# Edits to an antibody Fv against a carboxypeptidase regulatory-like domain-containing protein

The target is a carboxypeptidase regulatory-like domain-containing protein from a Gemmatimonadota bacterium.

Target sequence: MSSCRLSGVVRDPSGSPVRSALVVLLPTGVGTVTGVGGEFALHLPPGRFRLQVQAAGYKWEESEELHLSRGAVVRQEIVLTPRHPAANLRPWRERLGPRASLR

Starting Fv, numbered sequentially along each chain: VH: EVKLVESEGGLVQPGSSMKFSCTASGFTFSKYDMAWVRQVPGKGLEWVANINKDGSKTDYLDSLKSRFIISRDNAKNILYLQMSSLKSEDTATYYCARQSRPKRIDYWGQGTTLTVSS VL: DIVMTQSQKFMSTSVGDRVSVTCKASQNVYFYLAWYQQKPGQSPKALIYSAIIRESGVPDRFTGSGSGTDFTLTINNVQSEDLAYFCQQLLRPPYTFGGGTKLEIK

Computed backbone of the complex, before any changes:
């Protein structure tokens, strides 16, 4: 099979790995999830793609276009920036819960 | 704090028209796509319509497209749903919804109930 | 239209249990799937988007998994409230919802 291999790692700005991040190839929608070390790997046909990377508590990122020739082995390093450094300080219920009862 | 507050609902006769508004606060309204979703009592949720952040692009459930109009006023931070030729099957609680990227609903309004009954 | 099926309308469980709520799409929706929680008399709340990503502030006892056509919301340490859970596909309009699954807590 004359396919391409795309791998890499997802990190935060401090260099710490981001596990359970979703890495999606656009426009196809095929994707994978990062491991405990932030690592991912995809086996795909030659072509032009963009990566979209998402993780809980982080701003999503989209790469520049990647052009993968037949047999290419490419590694990508992706940095995700926290959406809000203090985003988890408020109790989930207080942010989501009581307003419906005030009508 | 993100807040979405729908206008008061009502009881109307079949064939009537009604307009809901949704007042948004706690975020920059003009930077978000918005939606309406309805819930028939005792049943699931049904997507009604979407509108993009500047109001230039709308999508509707096909069965509602001729009778419902979604619009927004970004200067006043208000989302609208104009409903005409109302039928009994339009009886539902209507929710204003904020959409975020990646595409999803991240905040729901408190809901407002429309009852269409003869 | 893409049909979203939650085959179990009701599930009996106990506080502290682990439960799995399933959702099946009639067509491949890739990762374009969201989960919502609804308490009786309240509006829905966002839990999971992109099939697996928790919304900000959602406890990690909620876990989304799956892709394509088969999706699962796993709830660890079930709380003492009657709750309903809905899935929604977000690939393309109409953005259809599943029929919902209500947990009945003993």
């Amino acid at each position: 099979m004359s396919s391409c291999r795309l791998s890499g790692v997802v990190r935060d700005p401090s260099g710490s790995p981001v596990r359970s991040a979703l890495v999606v190839l656009l426009p196809t929608g095929v994707g994978t999830v990062t491991g405990v070390g932030g690592e991912f790997a995809l086996h795909l046909p030659p072509g032009r793609f963009r990566l979209q990377v998402q993780a809980a508590g982080y701003k999503w990122e989209e790469s520049e276009e990647l052009h993968l020739s037949r047999g290419a082995v490419v590694r990508q390093e992706i940095v995700l920036t926290p959406r809000h450094p203090a985003a988890n300080l408020r109790p989930w219920r207080e942010r989501l819960g009581p307003r419906a009862s005030l009508r | 704090e993100v807040k979405l507050v729908e206008s008061e609902g009502g009881l109307v006769q079949p064939g009537s028209s009604m307009k809901f508004s949704c007042t948004a606060s706690g975020f920059t309204f003009s930077k978000y796509d918005m939606a309406w979703v309805r819930q028939v009592p005792g049943k699931g949720l049904e997507w009604v319509a979407n509108i993009n952040k500047d109001g230039s692009k709308t999508d509707y459930l096909d069965s509602l497209k001729s009778r419902f109009i979604i619009s927004r006023d970004n200067a006043k931070n208000i989302l609208y749903l104009q409903m005409s030729s109302l039928k009994s099957e339009d009886t539902a609680t209507y929710y204003c919804a904020r959409q975020s990227r990646p595409k999803r609903i991240d905040y729901w309004g408190q809901g407002t109930t429309l009852t269409v009954s003869s | 239209d893409i049909v979203m099926t939650q085959s179990q309308k009701f599930m009996s469980t106990s506080v502290g249990d682990r439960v799995s709520v399933t959702c099946k799409a009639s067509q491949n929706v890739y990762f374009y799937l969201a989960w919502y929680q609804q308490k009786p008399g309240q509006s829905p709340k966002a839990l999971i988007y992109s099939a697996i990503i928790r919304e900000s502030g959602v406890p990690d006892r909620f876990t989304g998994s799956g892709s394509g056509t088969d999706f699962t919301l796993t709830i660890n340490n079930v709380q003492s409230e009657d709750l309903a859970y809905f899935c929604q596909q977000l690939l393309r309009p109409p953005y259809t919802f599943g029929g919902g699954t209500k947990l009945e807590i003993k």

All structures and binding outcomes here are computed predictions, untested by experiment.

## 1. Heavy-chain R101I and light-chain I52T

Heavy-chain R101I with light-chain I52T is predicted to weaken binding greatly. In the starting design, Arg101 of CDR-H3 lies against target Trp60, and Ile52 of CDR-L2 covers target Leu22 and Val33. The variant cannot be placed reliably. Losing an arginine beside an aromatic ring could be costly, as could putting a smaller, polar residue on a hydrophobic patch. The starting Fv remains the working design.

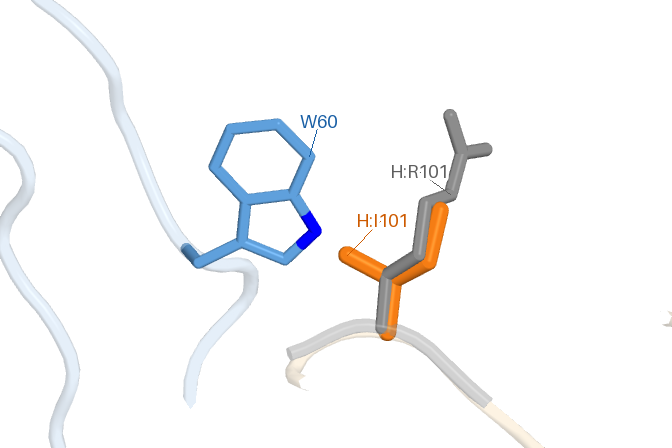
Heavy-chain R101I near target Trp60, overlaid on the earlier pose, with the old side chain gray, the new one orange and the target blue. Throughout, dashed lines are the polar contacts of just the one model drawn; the discussion ignores those that don't recur across predictions.

## 2. Heavy-chain P102E and light-chain F31Y

With heavy-chain P102E and light-chain F31Y, predicted affinity is much lower, and neither edit is kept. Pro102 of CDR-H3 rests on target Gln54 and Trp60, while Phe31 of CDR-L1 meets target Leu22 and Gly31. Both replacements add polar groups that may be costly to bury, but the variant has no dependable pose in which to check this.

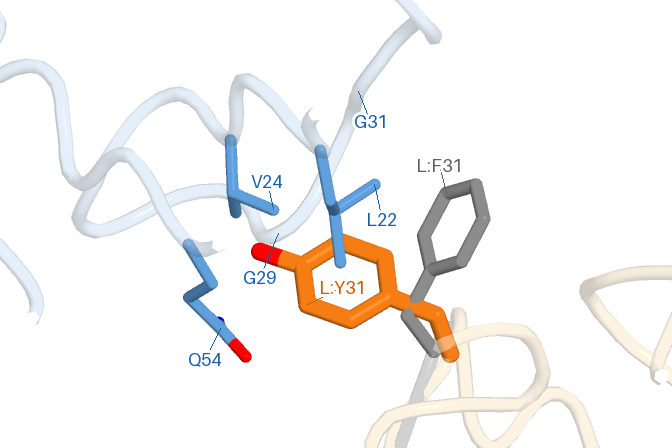
Light-chain F31Y, overlaid on the earlier pose, near target Leu22, Val24 and Gly31.

## 3. Light-chain I52L and I53L

The modelled interaction gets far weaker with light-chain I52L and I53L, so both CDR-L2 isoleucines stay. Ile52 contacts target Leu22 and Val33, and Ile53 lies along target Gln54, Ala55 and Ala56. The edited Fv has no settled position. Leucine matches isoleucine in size but branches farther from the backbone, suggesting that shape matters at one or both sites.

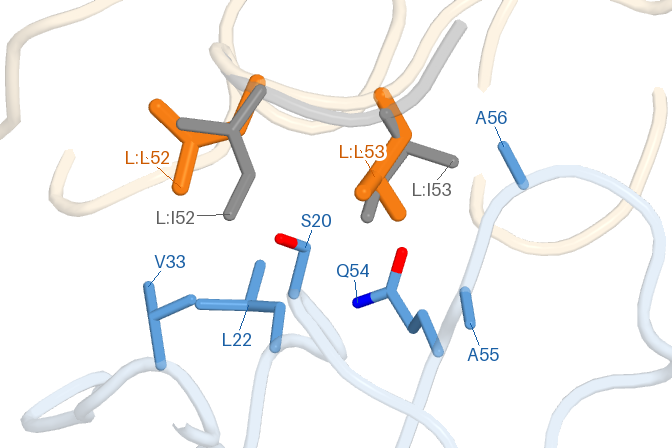
Light-chain I52L and I53L with target Leu22, Val33, Gln54, Ala55 and Ala56.

## 4. Light-chain S50T

Light-chain S50T alone is far inferior by the score and is discarded. Ser50, in CDR-L2, forms a hydrogen bond to target Gln54. Threonine also offers a hydroxyl, yet the arrangement of the complex becomes uncertain. Its extra methyl group may crowd the site or turn the hydroxyl away from its partner.

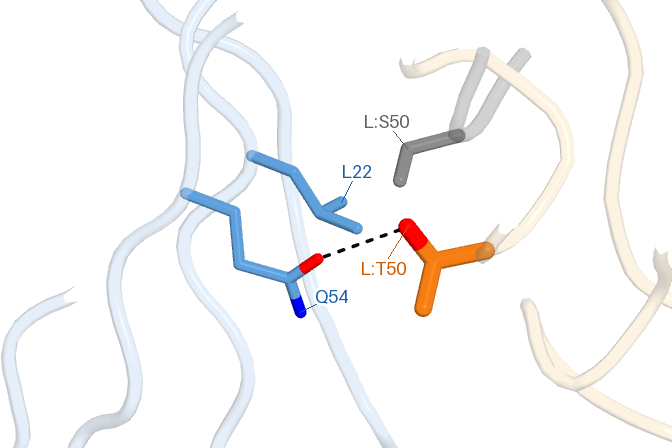
Light-chain S50T beside target Leu22 and Gln54.

## 5. Light-chain I53V and S56R

An Fv carrying light-chain I53V and S56R is predicted to bind much more weakly, and the working design stands. Valine shortens the side chain that spans target Gln54 to Ala56. Arginine adds bulk and charge at a CDR-L2 position with no persistent target contact. Reduced packing is a plausible cause, but the variant's pose is unreliable and the effects cannot be separated.

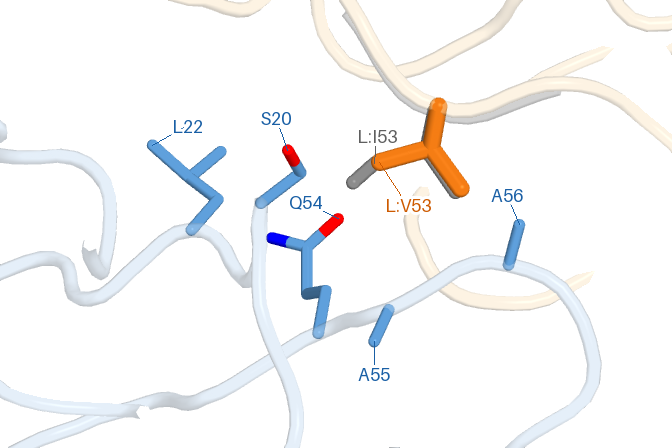
Light-chain I53V, superimposed on the earlier pose, with target Gln54, Ala55 and Ala56.

## 6. Heavy-chain P102S and light-chain I53F

Combining heavy-chain P102S with light-chain I53F lowers predicted affinity sharply. The pair replaces the proline against target Gln54 and Trp60 and puts an aromatic ring where isoleucine meets target Gln54 to Ala56. No credible placement emerges. The ring may fit poorly, although this step alone cannot assign the loss. Both edits are dropped.

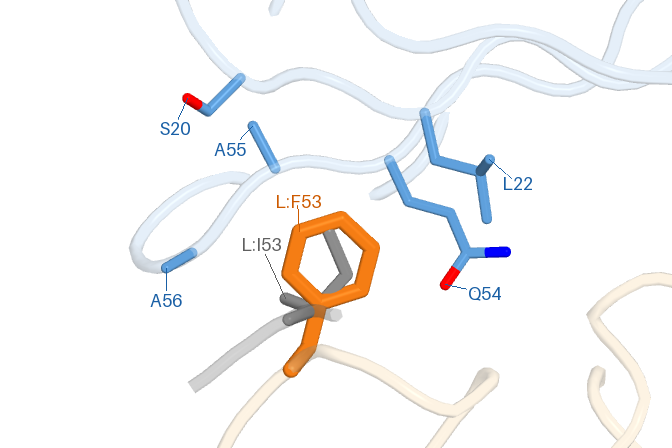
Light-chain I53F near target Leu22, Gln54, Ala55 and Ala56.

## 7. Heavy-chain Y107H and light-chain Y30I

Heavy-chain Y107H and light-chain Y30I are predicted to weaken binding severely and are not retained. Tyr107 of CDR-H3 has no lasting contact with the target, whereas Tyr30 of CDR-L1 lies over target Gly29. Glycine leaves the backbone accessible to a flat ring, which isoleucine may imitate poorly. With the variant's orientation unresolved, an indirect effect on CDR-H3 is also possible.

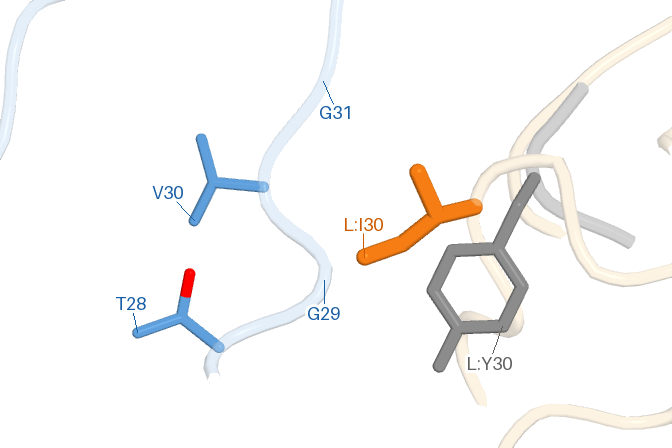
Light-chain Y30I beside target Thr28, Gly29, Val30 and Gly31.

## 8. Light-chain Y32K

Light-chain Y32K is predicted to strengthen binding and enters the working design. Tyr32 of CDR-L1 only grazes target Leu26, and the lysine makes no consistent contact, so no new interaction at this position explains the gain. The Fv does shift on the target. Removing the ring may let neighbouring residues settle more favorably.

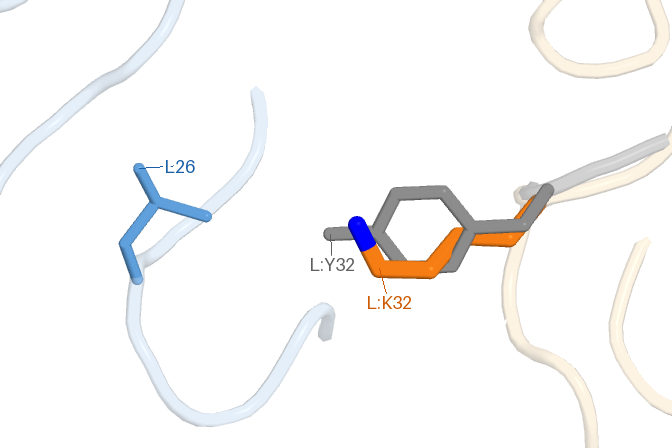
Light-chain Y32K with target Leu26.

## 9. Light-chain Y30L and I53Q

Light-chain Y30L with I53Q makes the modelled interaction far weaker, and the pair is set aside. In the shifted working design, Tyr30 extends across target Thr28, Gly29 and Val30, while Ile53 still covers target Gln54 to Ala56. The variant lacks a trustworthy pose. Either the loss of the broad ring or the substitution of a flexible amide for isoleucine could disrupt this packing.

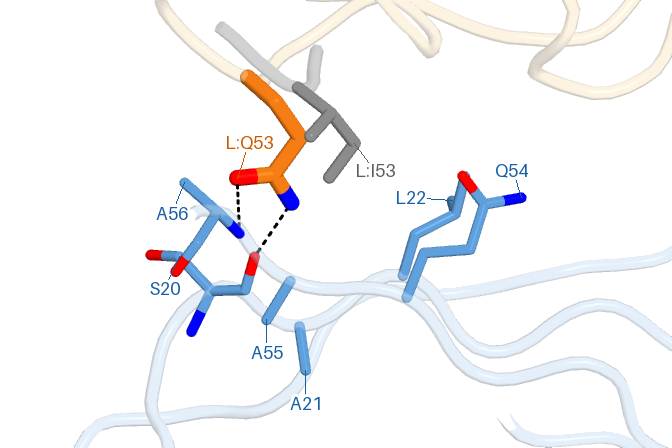
Light-chain I53Q with target Ser20 to Leu22 and Gln54 to Ala56.

## 10. Heavy-chain P102S

On its own, heavy-chain P102S leaves predicted affinity about the same. Proline touches target Gln54 and Trp60, while serine, in a shifted pose, keeps only Trp60. The proline ring thus appears dispensable, which points toward light-chain I53F as the likelier problem in step 6, although the background differs. The working design keeps proline.

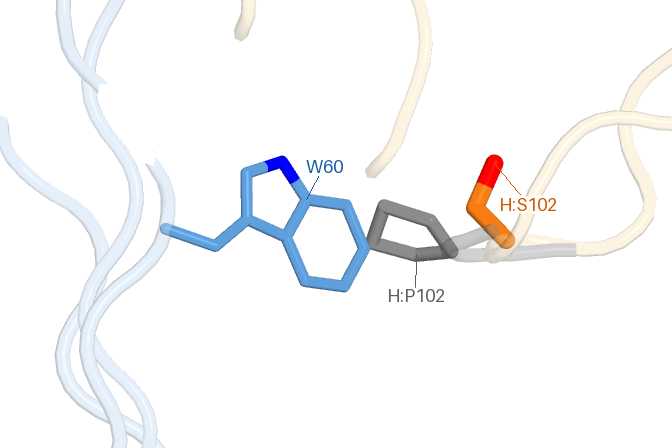
Heavy-chain P102S beside target Trp60, with the old binder laid onto the new pose.

## 11. Heavy-chain S100A

Heavy-chain S100A is roughly level with the working design by the score and is not adopted. Neither serine nor alanine at this CDR-H3 position engages the target consistently. Although the pose moves, the hydroxyl seems to contribute little.

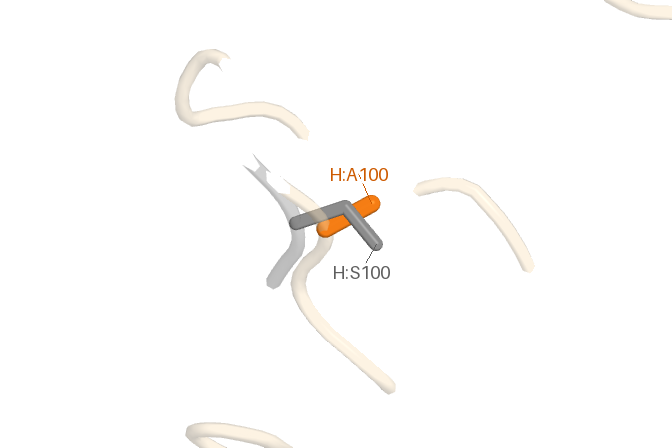
Heavy-chain S100A, with no target residue close enough to be drawn.

## 12. Heavy-chain R104H and light-chain Y49M

With heavy-chain R104H and light-chain Y49M, the Fv is predicted to bind more tightly, and both edits are carried forward. Arg104 of CDR-H3 places a positive charge near target Arg83. Histidine is shorter, mostly neutral and makes no stable contact, so it probably relieves repulsion.

In the light-chain framework, Tyr49 brushes target Gln54 and Arg83, and Met49 makes similarly faint contact with target Gln54 and Trp60. The pose shifts, and heavy-chain Pro102 loses its contact with target Gln54. This comparison alone cannot credit either edit.

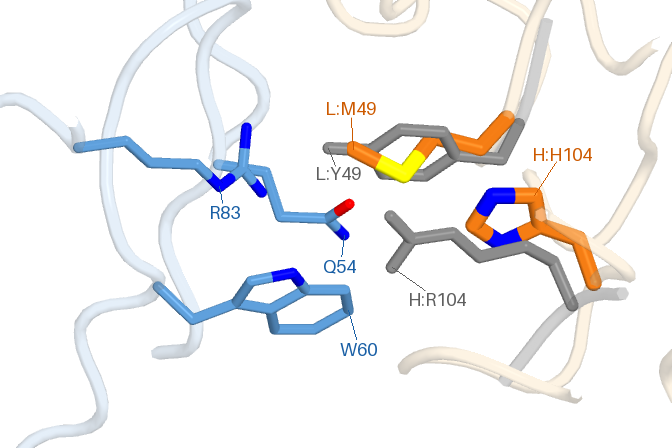
Light-chain Y49M and heavy-chain R104H with target Gln54, Trp60 and Arg83.

## 13. Light-chain I53L

Predicted affinity is lower with light-chain I53L, so isoleucine is retained. Leucine preserves the contacts with target Gln54 and Ala55 but loses Ala56. Because the two side chains are isomers, the result suggests that the site needs isoleucine's particular shape as well as its hydrophobicity.

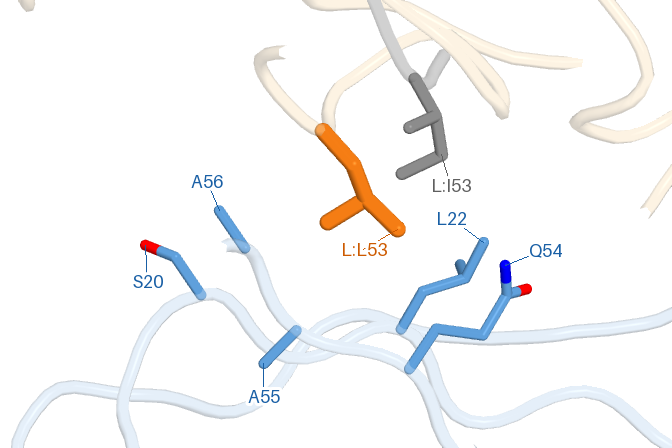
Light-chain I53L beside target Gln54, Ala55 and Ala56.

## 14. Light-chain F31L and I53A

The light-chain pair F31L and I53A is far inferior by the score and is rejected. In the working design, Phe31 covers target Leu22, Gly31 and Val33, and Ile53 spans target Gln54 to Ala56. Both edits remove nonpolar surface, perhaps leaving gaps at the interface, but the variant's placement is too uncertain to show them.

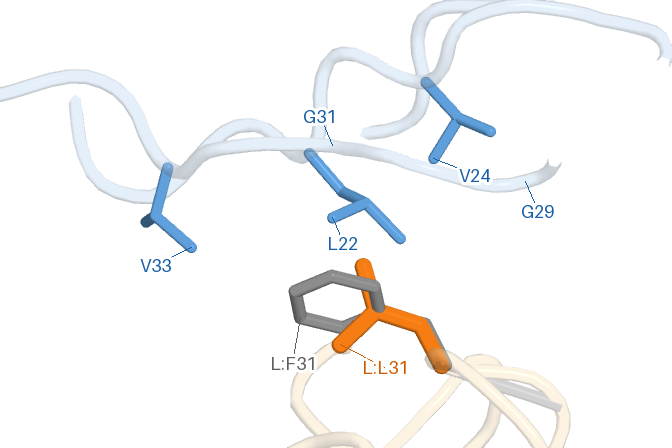
Light-chain F31L, overlaid on the earlier pose, near target Leu22, Gly31 and Val33.

## 15. Heavy-chain P102R and light-chain I53R

Heavy-chain P102R and light-chain I53R together are predicted to weaken binding greatly, leaving the working design unchanged. Long, charged side chains replace the proline on target Trp60 and the isoleucine on target Gln54 to Ala56, and no reliable complex results. Crowding or burial of charge at either position could account for the loss.

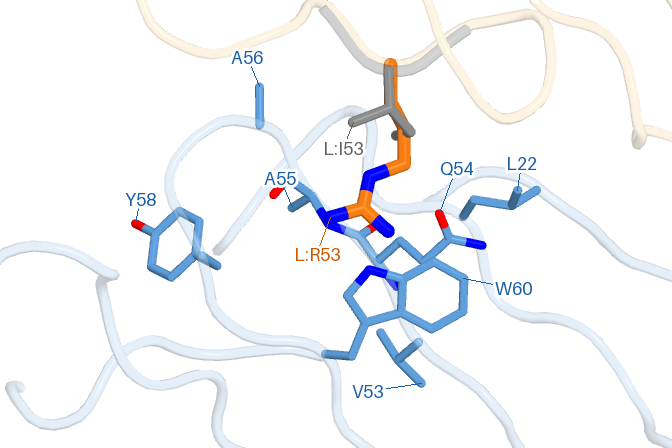
Light-chain I53R, superimposed on the earlier pose, near target Gln54 to Ala56, Tyr58 and Trp60.

## 16. Light-chain F31Y and S50N

The modelled interaction gets weaker with light-chain F31Y and S50N, and neither is kept. Tyrosine retains phenylalanine's contacts with target Leu22, Gly31 and Val33. Asparagine maintains the hydrogen bond to target Gln54 and also touches Leu22. The contacts therefore do not explain the decline, though added polar groups beside a hydrophobic patch may carry a desolvation cost.

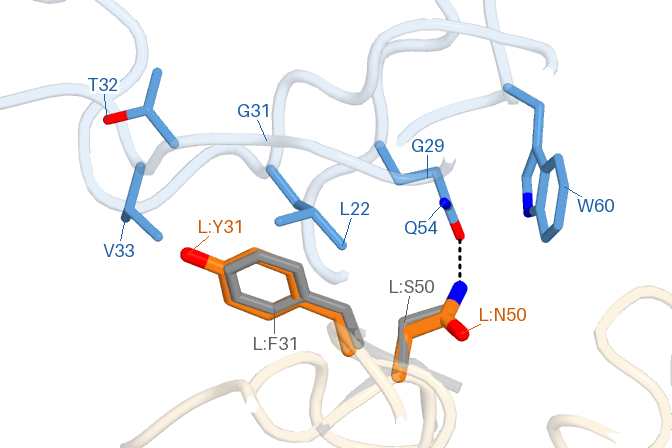
Light-chain F31Y and S50N with target Leu22, Gly31, Val33 and Gln54.

## 17. Heavy-chain P102S and light-chain M49Y

Heavy-chain P102S with the light-chain reversion M49Y gives higher predicted affinity, and this variant becomes the working design. Serine rests on target Trp60 as proline does. The restored tyrosine skims target Gln54 and Trp60, like methionine, and also Arg83. These small differences do not clearly explain the gain.

This variant differs from that of step 10 only by heavy-chain R104H. Since step 10 is level with the step 8 design and this variant is ahead of it, the comparison indirectly supports a benefit from replacing heavy-chain Arg104.

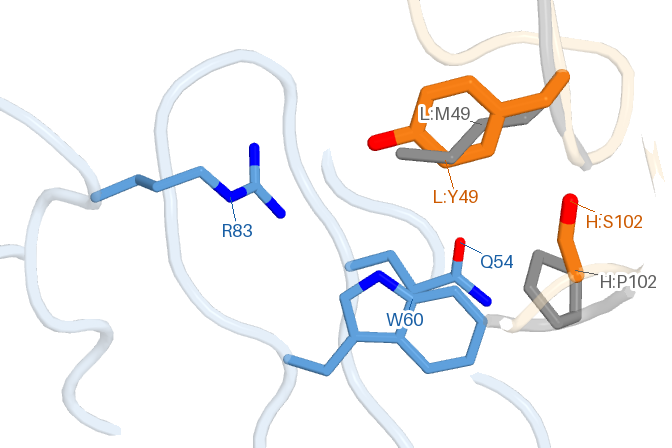
Light-chain M49Y and heavy-chain P102S with target Gln54, Trp60 and Arg83.

## 18. Light-chain I53F

With light-chain I53F alone, the Fv is predicted to bind much more weakly, and the edit is discarded. Phenylalanine keeps the contacts with target Gln54 to Ala56 and also reaches Leu22. However, the pose shifts and light-chain Ile52 loses its own contact with target Leu22. The larger ring appears to gain its contact at a neighbour's expense.

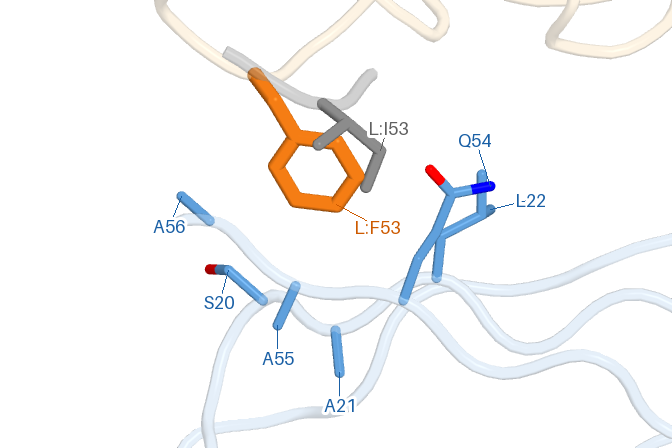
Light-chain I53F with target Ser20 to Leu22 and Gln54 to Ala56.

## Final design and predicted preferences

The best design is that of step 17, which carries heavy-chain P102S and R104H and light-chain Y32K. It is far superior to the starting Fv by the score, and its interface is predicted with confidence.

Final Fv: VH: EVKLVESEGGLVQPGSSMKFSCTASGFTFSKYDMAWVRQVPGKGLEWVANINKDGSKTDYLDSLKSRFIISRDNAKNILYLQMSSLKSEDTATYYCARQSRSKHIDYWGQGTTLTVSS VL: DIVMTQSQKFMSTSVGDRVSVTCKASQNVYFKLAWYQQKPGQSPKALIYSAIIRESGVPDRFTGSGSGTDFTLTINNVQSEDLAYFCQQLLRPPYTFGGGTKLEIK

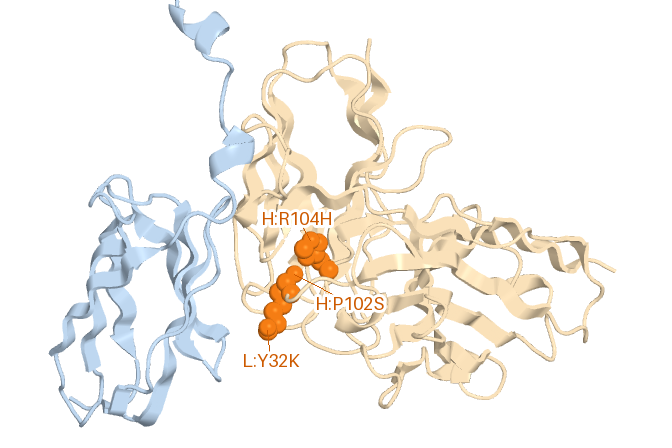
The final complex, with the target pale blue, the binder pale orange and side chains that differ from the start as orange spheres.

The predictions favor closely fitted, largely nonpolar light-chain packing: Phe31 on target Leu22 and Gly31, Ile52 on target Leu22 and Val33, and Ile53 along target Gln54 to Ala56. They also favor an aromatic light-chain Tyr30 over target Gly29 and Val30, and a small light-chain Ser50 hydrogen-bonded to target Gln54. Single edits support the preferences for light-chain Ser50 and Ile53, while the others rest on paired edits.

On the heavy chain, Arg101 lies against target Trp60 and forms a salt bridge with target Glu62 in the final model, a setting suited to a long, positive side chain. Heavy-chain position 102 also meets target Trp60 and accepts a compact proline or serine. Charged residues there fare poorly, though they are tried only in pairs.

The predictions disfavor reshaping light-chain Ile53, enlarging light-chain Ser50 and placing positive charge near target Arg83. The predicted gains come with the main light-chain contacts preserved and with changes at the margins of the interface, such as light-chain position 32 and heavy-chain position 104.